# Fitting a minibinder to a DUF7768 protein, swap by swap

An arginine on a loop of the target, a DUF7768 domain-containing protein from Actinomycetes, is the landmark of this binding site. It shares the site with a patch of aromatic side chains, and a 66-residue helical minibinder reaches across both.

Target sequence: MVDDRKLIIYTAQSKHFFYCRDAVCEFVFHMGAVPLNPFRVFDYFLSDRVSRDVVRDGNRRIIEASDEVWVFGQELADGVILEIALATRLAKPLRYFSIGARAADIGPIPPGQLTVEDEVLMMSGLDEPQIRQHIVEQSTETIISAMGRARELSGI

Starting binder: MTALRMLERLVGREEAREILRRLKKRQGREPDDEDLQQIVRGFAGLLGAEEILAELEEYIRRKRAQ

The two are predicted to dock like this:
Amino acid sequence: MVDDRKLIIYTAQSKHFFYCRDAVCEFVFHMGAVPLNPFRVFDYFLSDRVSRDVVRDGNRRIIEASDEVWVFGQELADGVILEIALATRLAKPLRYFSIGARAADIGPIPPGQLTVEDEVLMMSGLDEPQIRQHIVEQSTETIISAMGRARELSGI
Amino acid sequence: MTALRMLERLVGREEAREILRRLKKRQGREPDDEDLQQIVRGFAGLLGAEEILAELEEYIRRKRAQ
């Protein structure tokens, strides 16, 4: 049987660009796939009606159910890096895009041009070249471990 | 009322400035009125600010008529 169903895409993005979630979803639809955006599925951490760790666990289960993970934003947040590491561990294809308020402002970014938020540099103790190397080589789990957060990848 | 003022009512002037600074940095251009409309829609929807959502829809309707 030929599977002609569209791909389901987990759309990883920083909470700092929450308001871009519809532009991101629109972009994914324009690309012929179906978006699963955590800020549409659970809104902004379900308005803290449960702990954020519970919401993050839900996001991990959504990544498991997705066909691919597409990352939006040149400057990666720690939570996004965790999701990249999880996607890598699950052998989910990864693609990288910019982020903006309108779908027309979104386009592909080469992995070698990605950066990280300052918090990632500070918490990991790694410099930008080391971070970039890990992103390009798909060894972002090393970044997570350097931030002391390896336990957050447990239970896959 | 402008889209900027709607955003300032939703999140405060300081937070609105920071939101716009971050967006400018990522887009590589100054946020315009259409960007502000999208930002207002996002925060007003999140916060359940039904009056601001209605104001935004009227604002958009006026802009389309111009």

In the starting model, that arginine, Arg102, meets acidic residues from the binder's third helix and the loop before it. The binder's second and third helices cover the target's Phe17, Phe18 and Tyr19.

All structures and binding effects here are computed, and none has been measured. Each step makes one swap in the parent sequence, meaning the best binder so far, and is judged against it.

## 1. What does reversing the charge at position 29 do?

R29E is predicted to weaken binding. The binder's Arg29 sits in the loop between helices 2 and 3, where it forms a salt bridge with the target's Asp105 despite lying near the positive Arg102. The variant has no reliable pose, but replacing that bridge with a pair of acids is a likely cost.

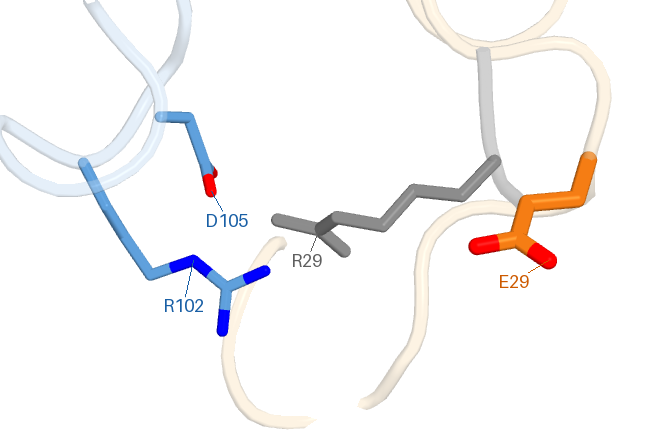
R29E beside Arg102 and Asp105, with the old side chain gray, the new one orange and the target's residues blue. Dashes in these pictures mark polar contacts in a single prediction; the text goes by what most predictions agree on, which may be fewer bonds.

## 2. How does threonine fare at position 22?

With R22T, computed binding goes down. Arg22, on the binder's second helix, rests against the target's His16 and Phe17. The variant cannot be placed with confidence, though short, branched threonine probably lacks the reach to cover those rings.

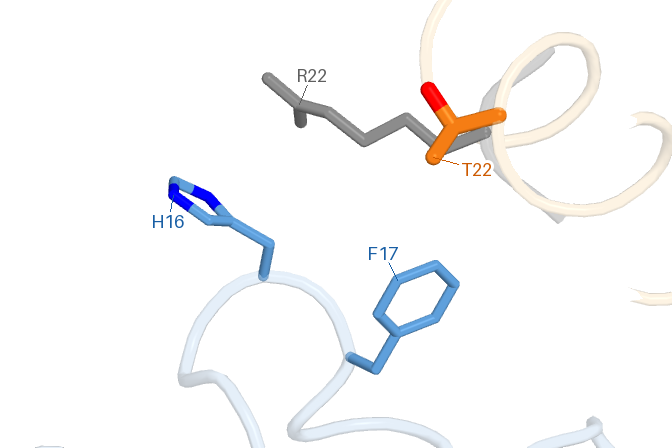
R22T with the target's His16 and Phe17.

## 3. What happens with tryptophan at position 39?

I39W is far inferior by the score. Ile39, on the binder's third helix, lies against the target's Tyr19. Tryptophan is also hydrophobic but much bulkier, so it may crowd a snug fit. There is no dependable model of the complex to confirm a clash.

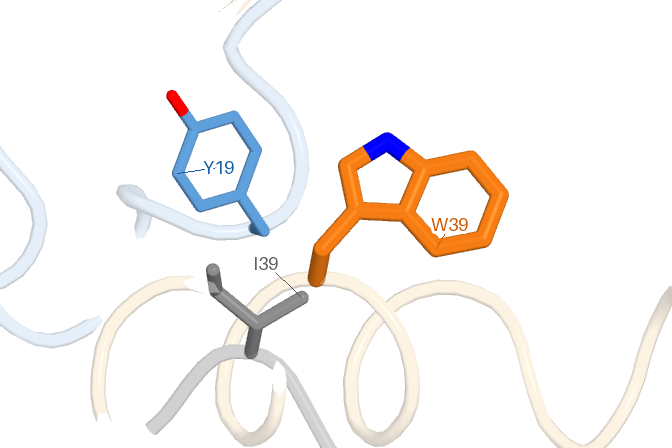
I39W with the target's Tyr19.

## 4. Does methionine suit position 29?

R29M is predicted to weaken binding sharply. Methionine keeps much of arginine's length but has no charge to offer the target's Asp105. Its pose is uncertain, yet the result suggests that a long, flexible side chain is not enough here.

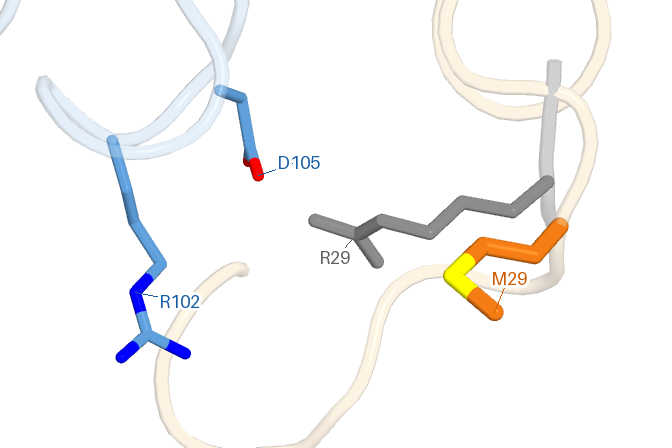
R29M with the target's Arg102 and Asp105.

## 5. What if position 35 turns positive?

Computed binding falls steeply with D35R. Asp35, on the binder's third helix, touches the target's Ala101 and pairs with Arg102, although the acidic Asp105 is close by. No convincing pose emerges for the variant. Arginine presumably turns the attraction to Arg102 into repulsion while adding bulk beside Ala101.

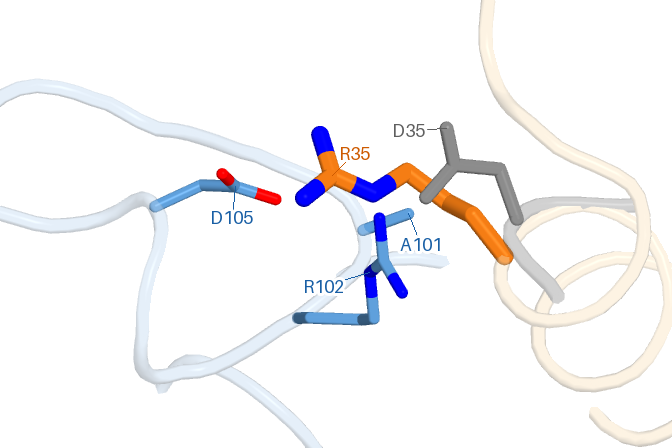
D35R laid onto the earlier design's pose, with the target's Ala101, Arg102 and Asp105.

## 6. How does leucine do at position 26?

R26L leaves predicted binding about the same, and the swap is not kept. Like arginine, leucine on helix 2 leans on the target's Phe17, and it also reaches Ile99.

Elsewhere, the binder's Ile39, Gly42 and Leu46 gain contacts with the target's Ala101, Arg21 and Asp43, respectively. Meanwhile its Arg22 lets go of Phe17 and its Leu23 leaves Gly100, so the gains and losses may cancel.

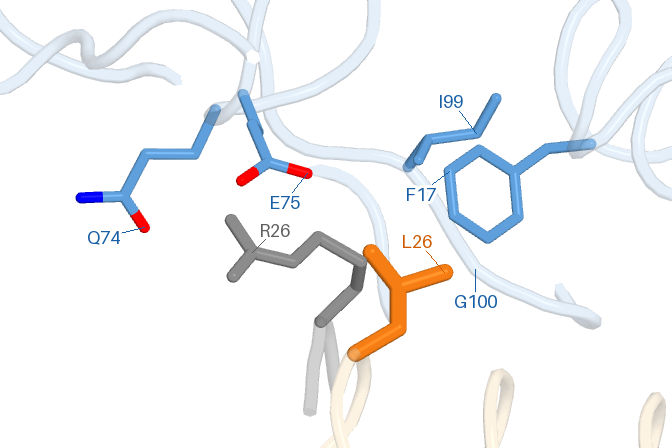
R26L with the target's Phe17, Gln74, Glu75, Ile99 and Gly100.

## 7. What does asparagine bring to position 29?

By the score, R29N is far inferior to the parent sequence. Asparagine can form hydrogen bonds, but it is short and neutral and cannot reproduce the salt bridge to the target's Asp105. That loss is a plausible cause, although the binder's placement is unresolved.

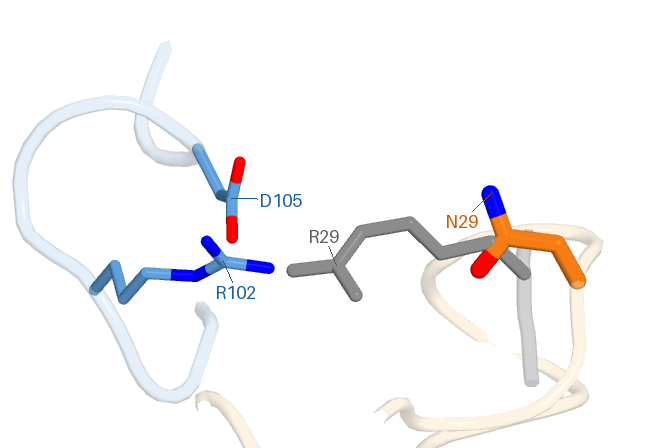
R29N with the target's Arg102 and Asp105.

## 8. What if position 34 becomes neutral?

E34Q makes no clear difference to computed binding, so the parent sequence stands. Glu34, on the binder's third helix, lies along the target's Arg102 and forms a salt bridge with it. Glutamine keeps the packing and makes a hydrogen bond instead, which appears to be an adequate substitute.

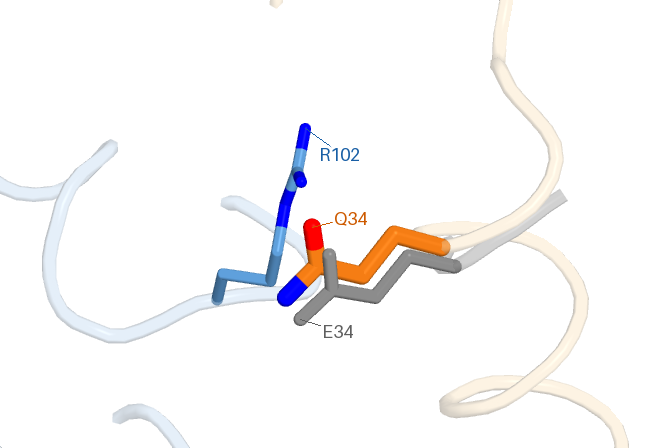
E34Q with the target's Arg102.

## 9. How does aspartate fare at position 29?

R29D sends computed binding down, with no trustworthy pose. Like every replacement tried here, it gives up the positive charge that pairs with the target's Asp105. Both acids cost less than methionine or asparagine, perhaps because attraction to the target's nearby Arg102 partly compensates.

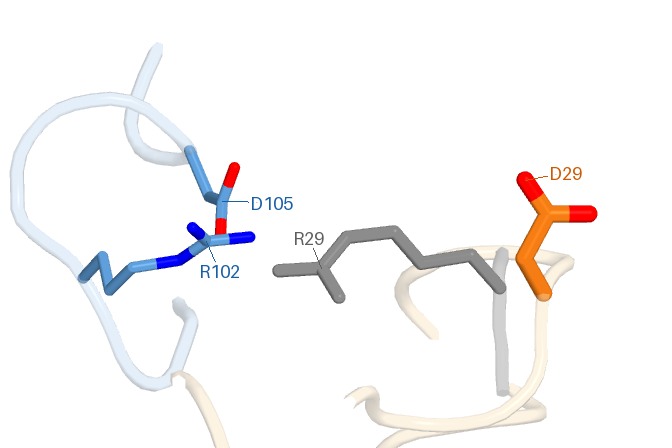
R29D with the target's Arg102 and Asp105.

## 10. Does a ring suit position 22?

R22H is predicted to weaken binding. Histidine could in principle stack with the target's His16 or Phe17, but the prediction settles on no such arrangement. It is shorter than arginine and mostly uncharged, and either difference could matter.

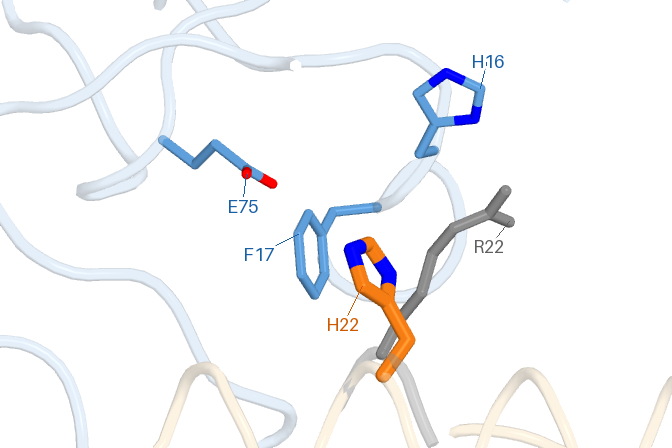
R22H with the target's His16, Phe17 and Glu75.

## 11. What about leucine at position 22?

R22L is inferior by the score. If the target's His16 and Phe17 needed only a hydrophobic neighbor, leucine should serve. With threonine and histidine also falling short, arginine's reach or charge seems important, though the uncertain poses cannot tell us which.

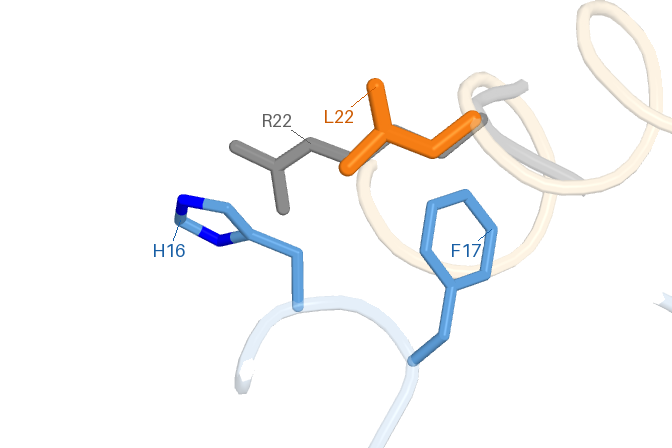
R22L with the target's His16 and Phe17.

## 12. What does an amide do at position 32?

Computed binding drops with D32Q. Asp32, in the binder's loop, forms a salt bridge with the target's Arg102, and glutamine is both neutral and longer. The variant lacks a reliable pose, but the contrast with E34Q suggests that acids around the same arginine are not equally replaceable.

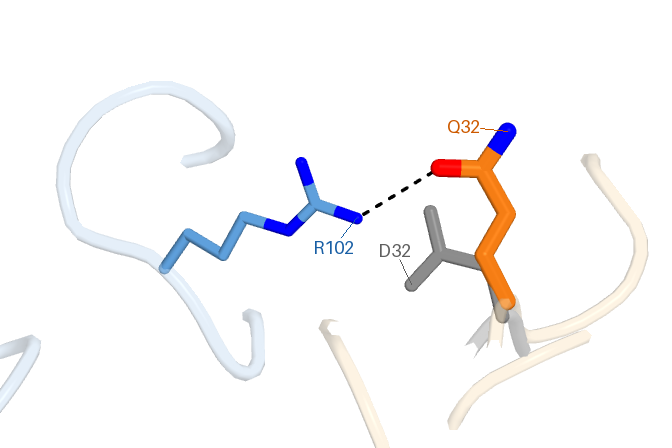
D32Q with the target's Arg102.

## 13. How does valine compare at position 23?

L23V is predicted to weaken binding greatly. Leu23, on the binder's second helix, fits against the target's Gly100, where the lack of a side chain allows a close approach. Valine is shorter and less comfortable in a helix. It may leave a gap or unsettle helix 2, and there is no firm structure to tell these apart.

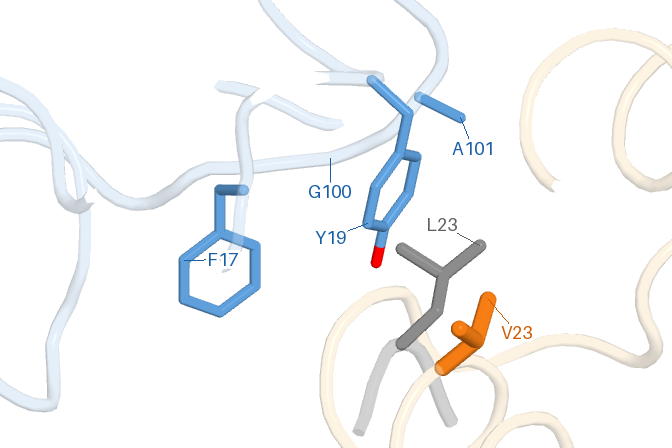
L23V with the target's Phe17, Tyr19, Gly100 and Ala101.

## 14. What happens with alanine at position 26?

R26A is far superior by the score, and this variant becomes the parent sequence. Alanine still touches the target's Phe17, while the binder's neighboring Lys25 gains a salt bridge with the target's Glu75.

Leucine also removed the charge at this position and made little difference, so small size is the likelier explanation. It may let helix 2 settle where Lys25 can reach its partner.

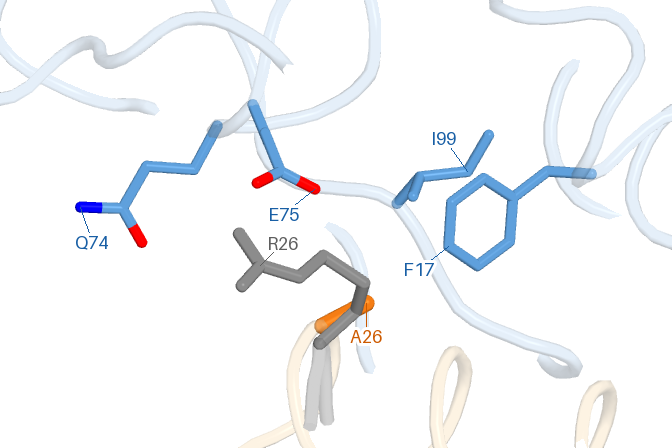
R26A with the target's Phe17, Gln74, Glu75 and Ile99.

## 15. What does a hydroxyl do at position 43?

F43Y is predicted to strengthen binding and is carried forward with R26A. In the parent sequence, Phe43 on helix 3 sits against the target's Phe18 and Tyr19, and tyrosine does the same.

The new contacts are elsewhere: the binder's Leu23 meets Tyr19, and its Gln27 meets Asp105. The hydroxyl shows no hydrogen bond to the target, so the local contacts do not explain the gain. A subtle shift in seating might.

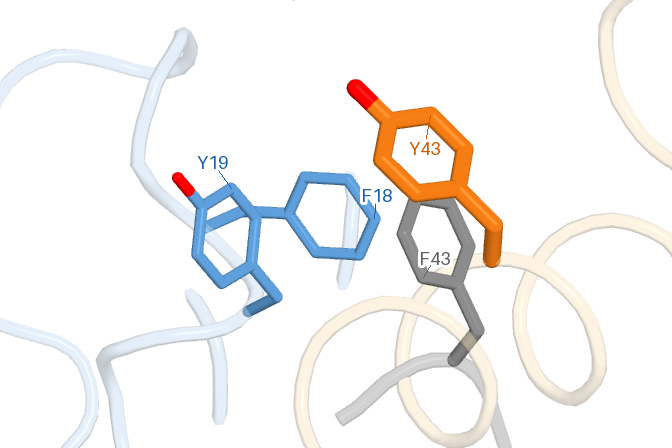
F43Y with the target's Phe18 and Tyr19.

## 16. How does tyrosine fare at position 27?

Computed binding goes down with Q27Y, so glutamine stays. Gln27, on helix 2, rests on the target's Gly100 and Asp105 and hydrogen-bonds to the backbone of Ala101. Tyrosine keeps all of this and adds a hydrogen bond to Asp105. The binder's Gln38 also reaches Ala101, and its Gly42 backbone bonds to the target's Arg21.

Against that, the binder's Leu23 parts from Tyr19 and its Asp35 from Ala101. Those losses may outweigh the gains, but the contacts alone do not settle it.

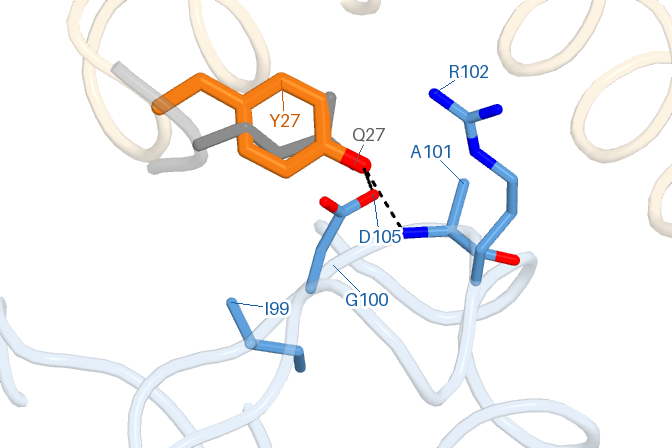
Q27Y with the target's Ile99, Gly100, Ala101, Arg102 and Asp105.

## 17. What does an acid do at position 45?

With G45E, computed binding goes up, and the swap is kept. Gly45, on the binder's third helix, has no consistent contact with the target. Glutamate reaches out to form salt bridges with the target's Arg21 and Arg40. This charge pairing probably explains the gain, and replacing a flexible glycine may also steady the helix.

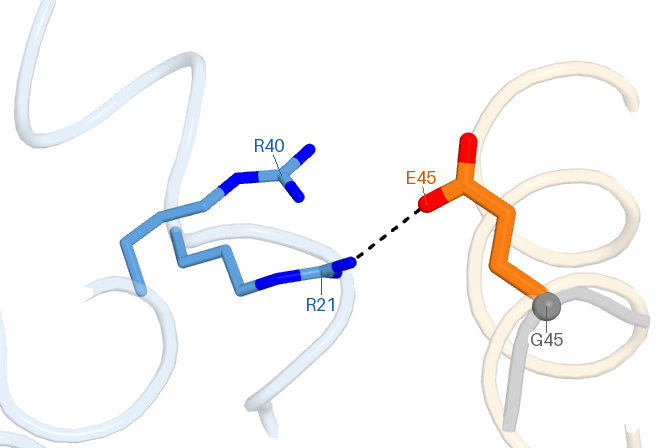
G45E with the target's Arg21 and Arg40.

## What this target wants from a binder

The best design overall carries R26A, F43Y and G45E. It is far superior to the start by the score, and its interface is predicted with confidence.

Final binder: MTALRMLERLVGREEAREILRRLKKAQGREPDDEDLQQIVRGYAELLGAEEILAELEEYIRRKRAQ

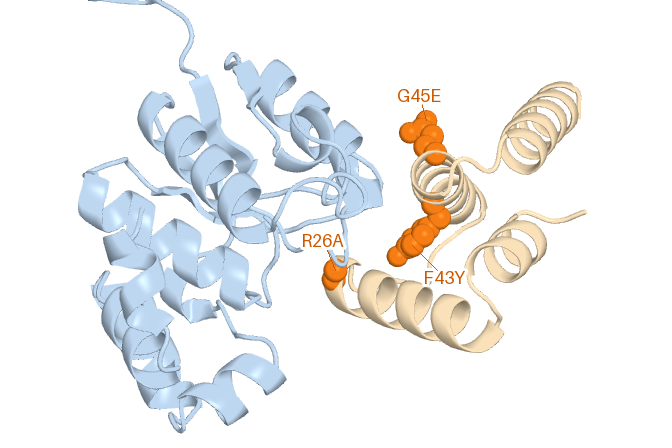
The whole final complex, with the target pale blue, the binder pale orange and the side chains that differ from the start as orange spheres.

The predictions favor charges matched to each part of the site. The binder's Asp32 and Asp35 face the target's Arg102, while position 34 accepts either glutamate or glutamine. Arg29, paired with the target's Asp105, outranks every replacement tried. The binder's Lys25 pairs with Glu75, and its Glu45 with Arg21 and Arg40.

Over the target's aromatic patch, they favor carefully sized side chains: a long arginine at binder position 22, leucine at 23, a small alanine at 26, isoleucine at 39 and tyrosine at 43. The binder's Ile19 and Leu46 add hydrophobic contacts, though neither is varied here. At 27, glutamine is preferred to tyrosine against the target's loop.

The swaps to avoid, on these predictions, are above all a neutral residue at 29, arginine at 35, tryptophan at 39 and valine at 23. Extra contacts are no guarantee either, since tyrosine at 27 gains a hydrogen bond and still lowers computed binding.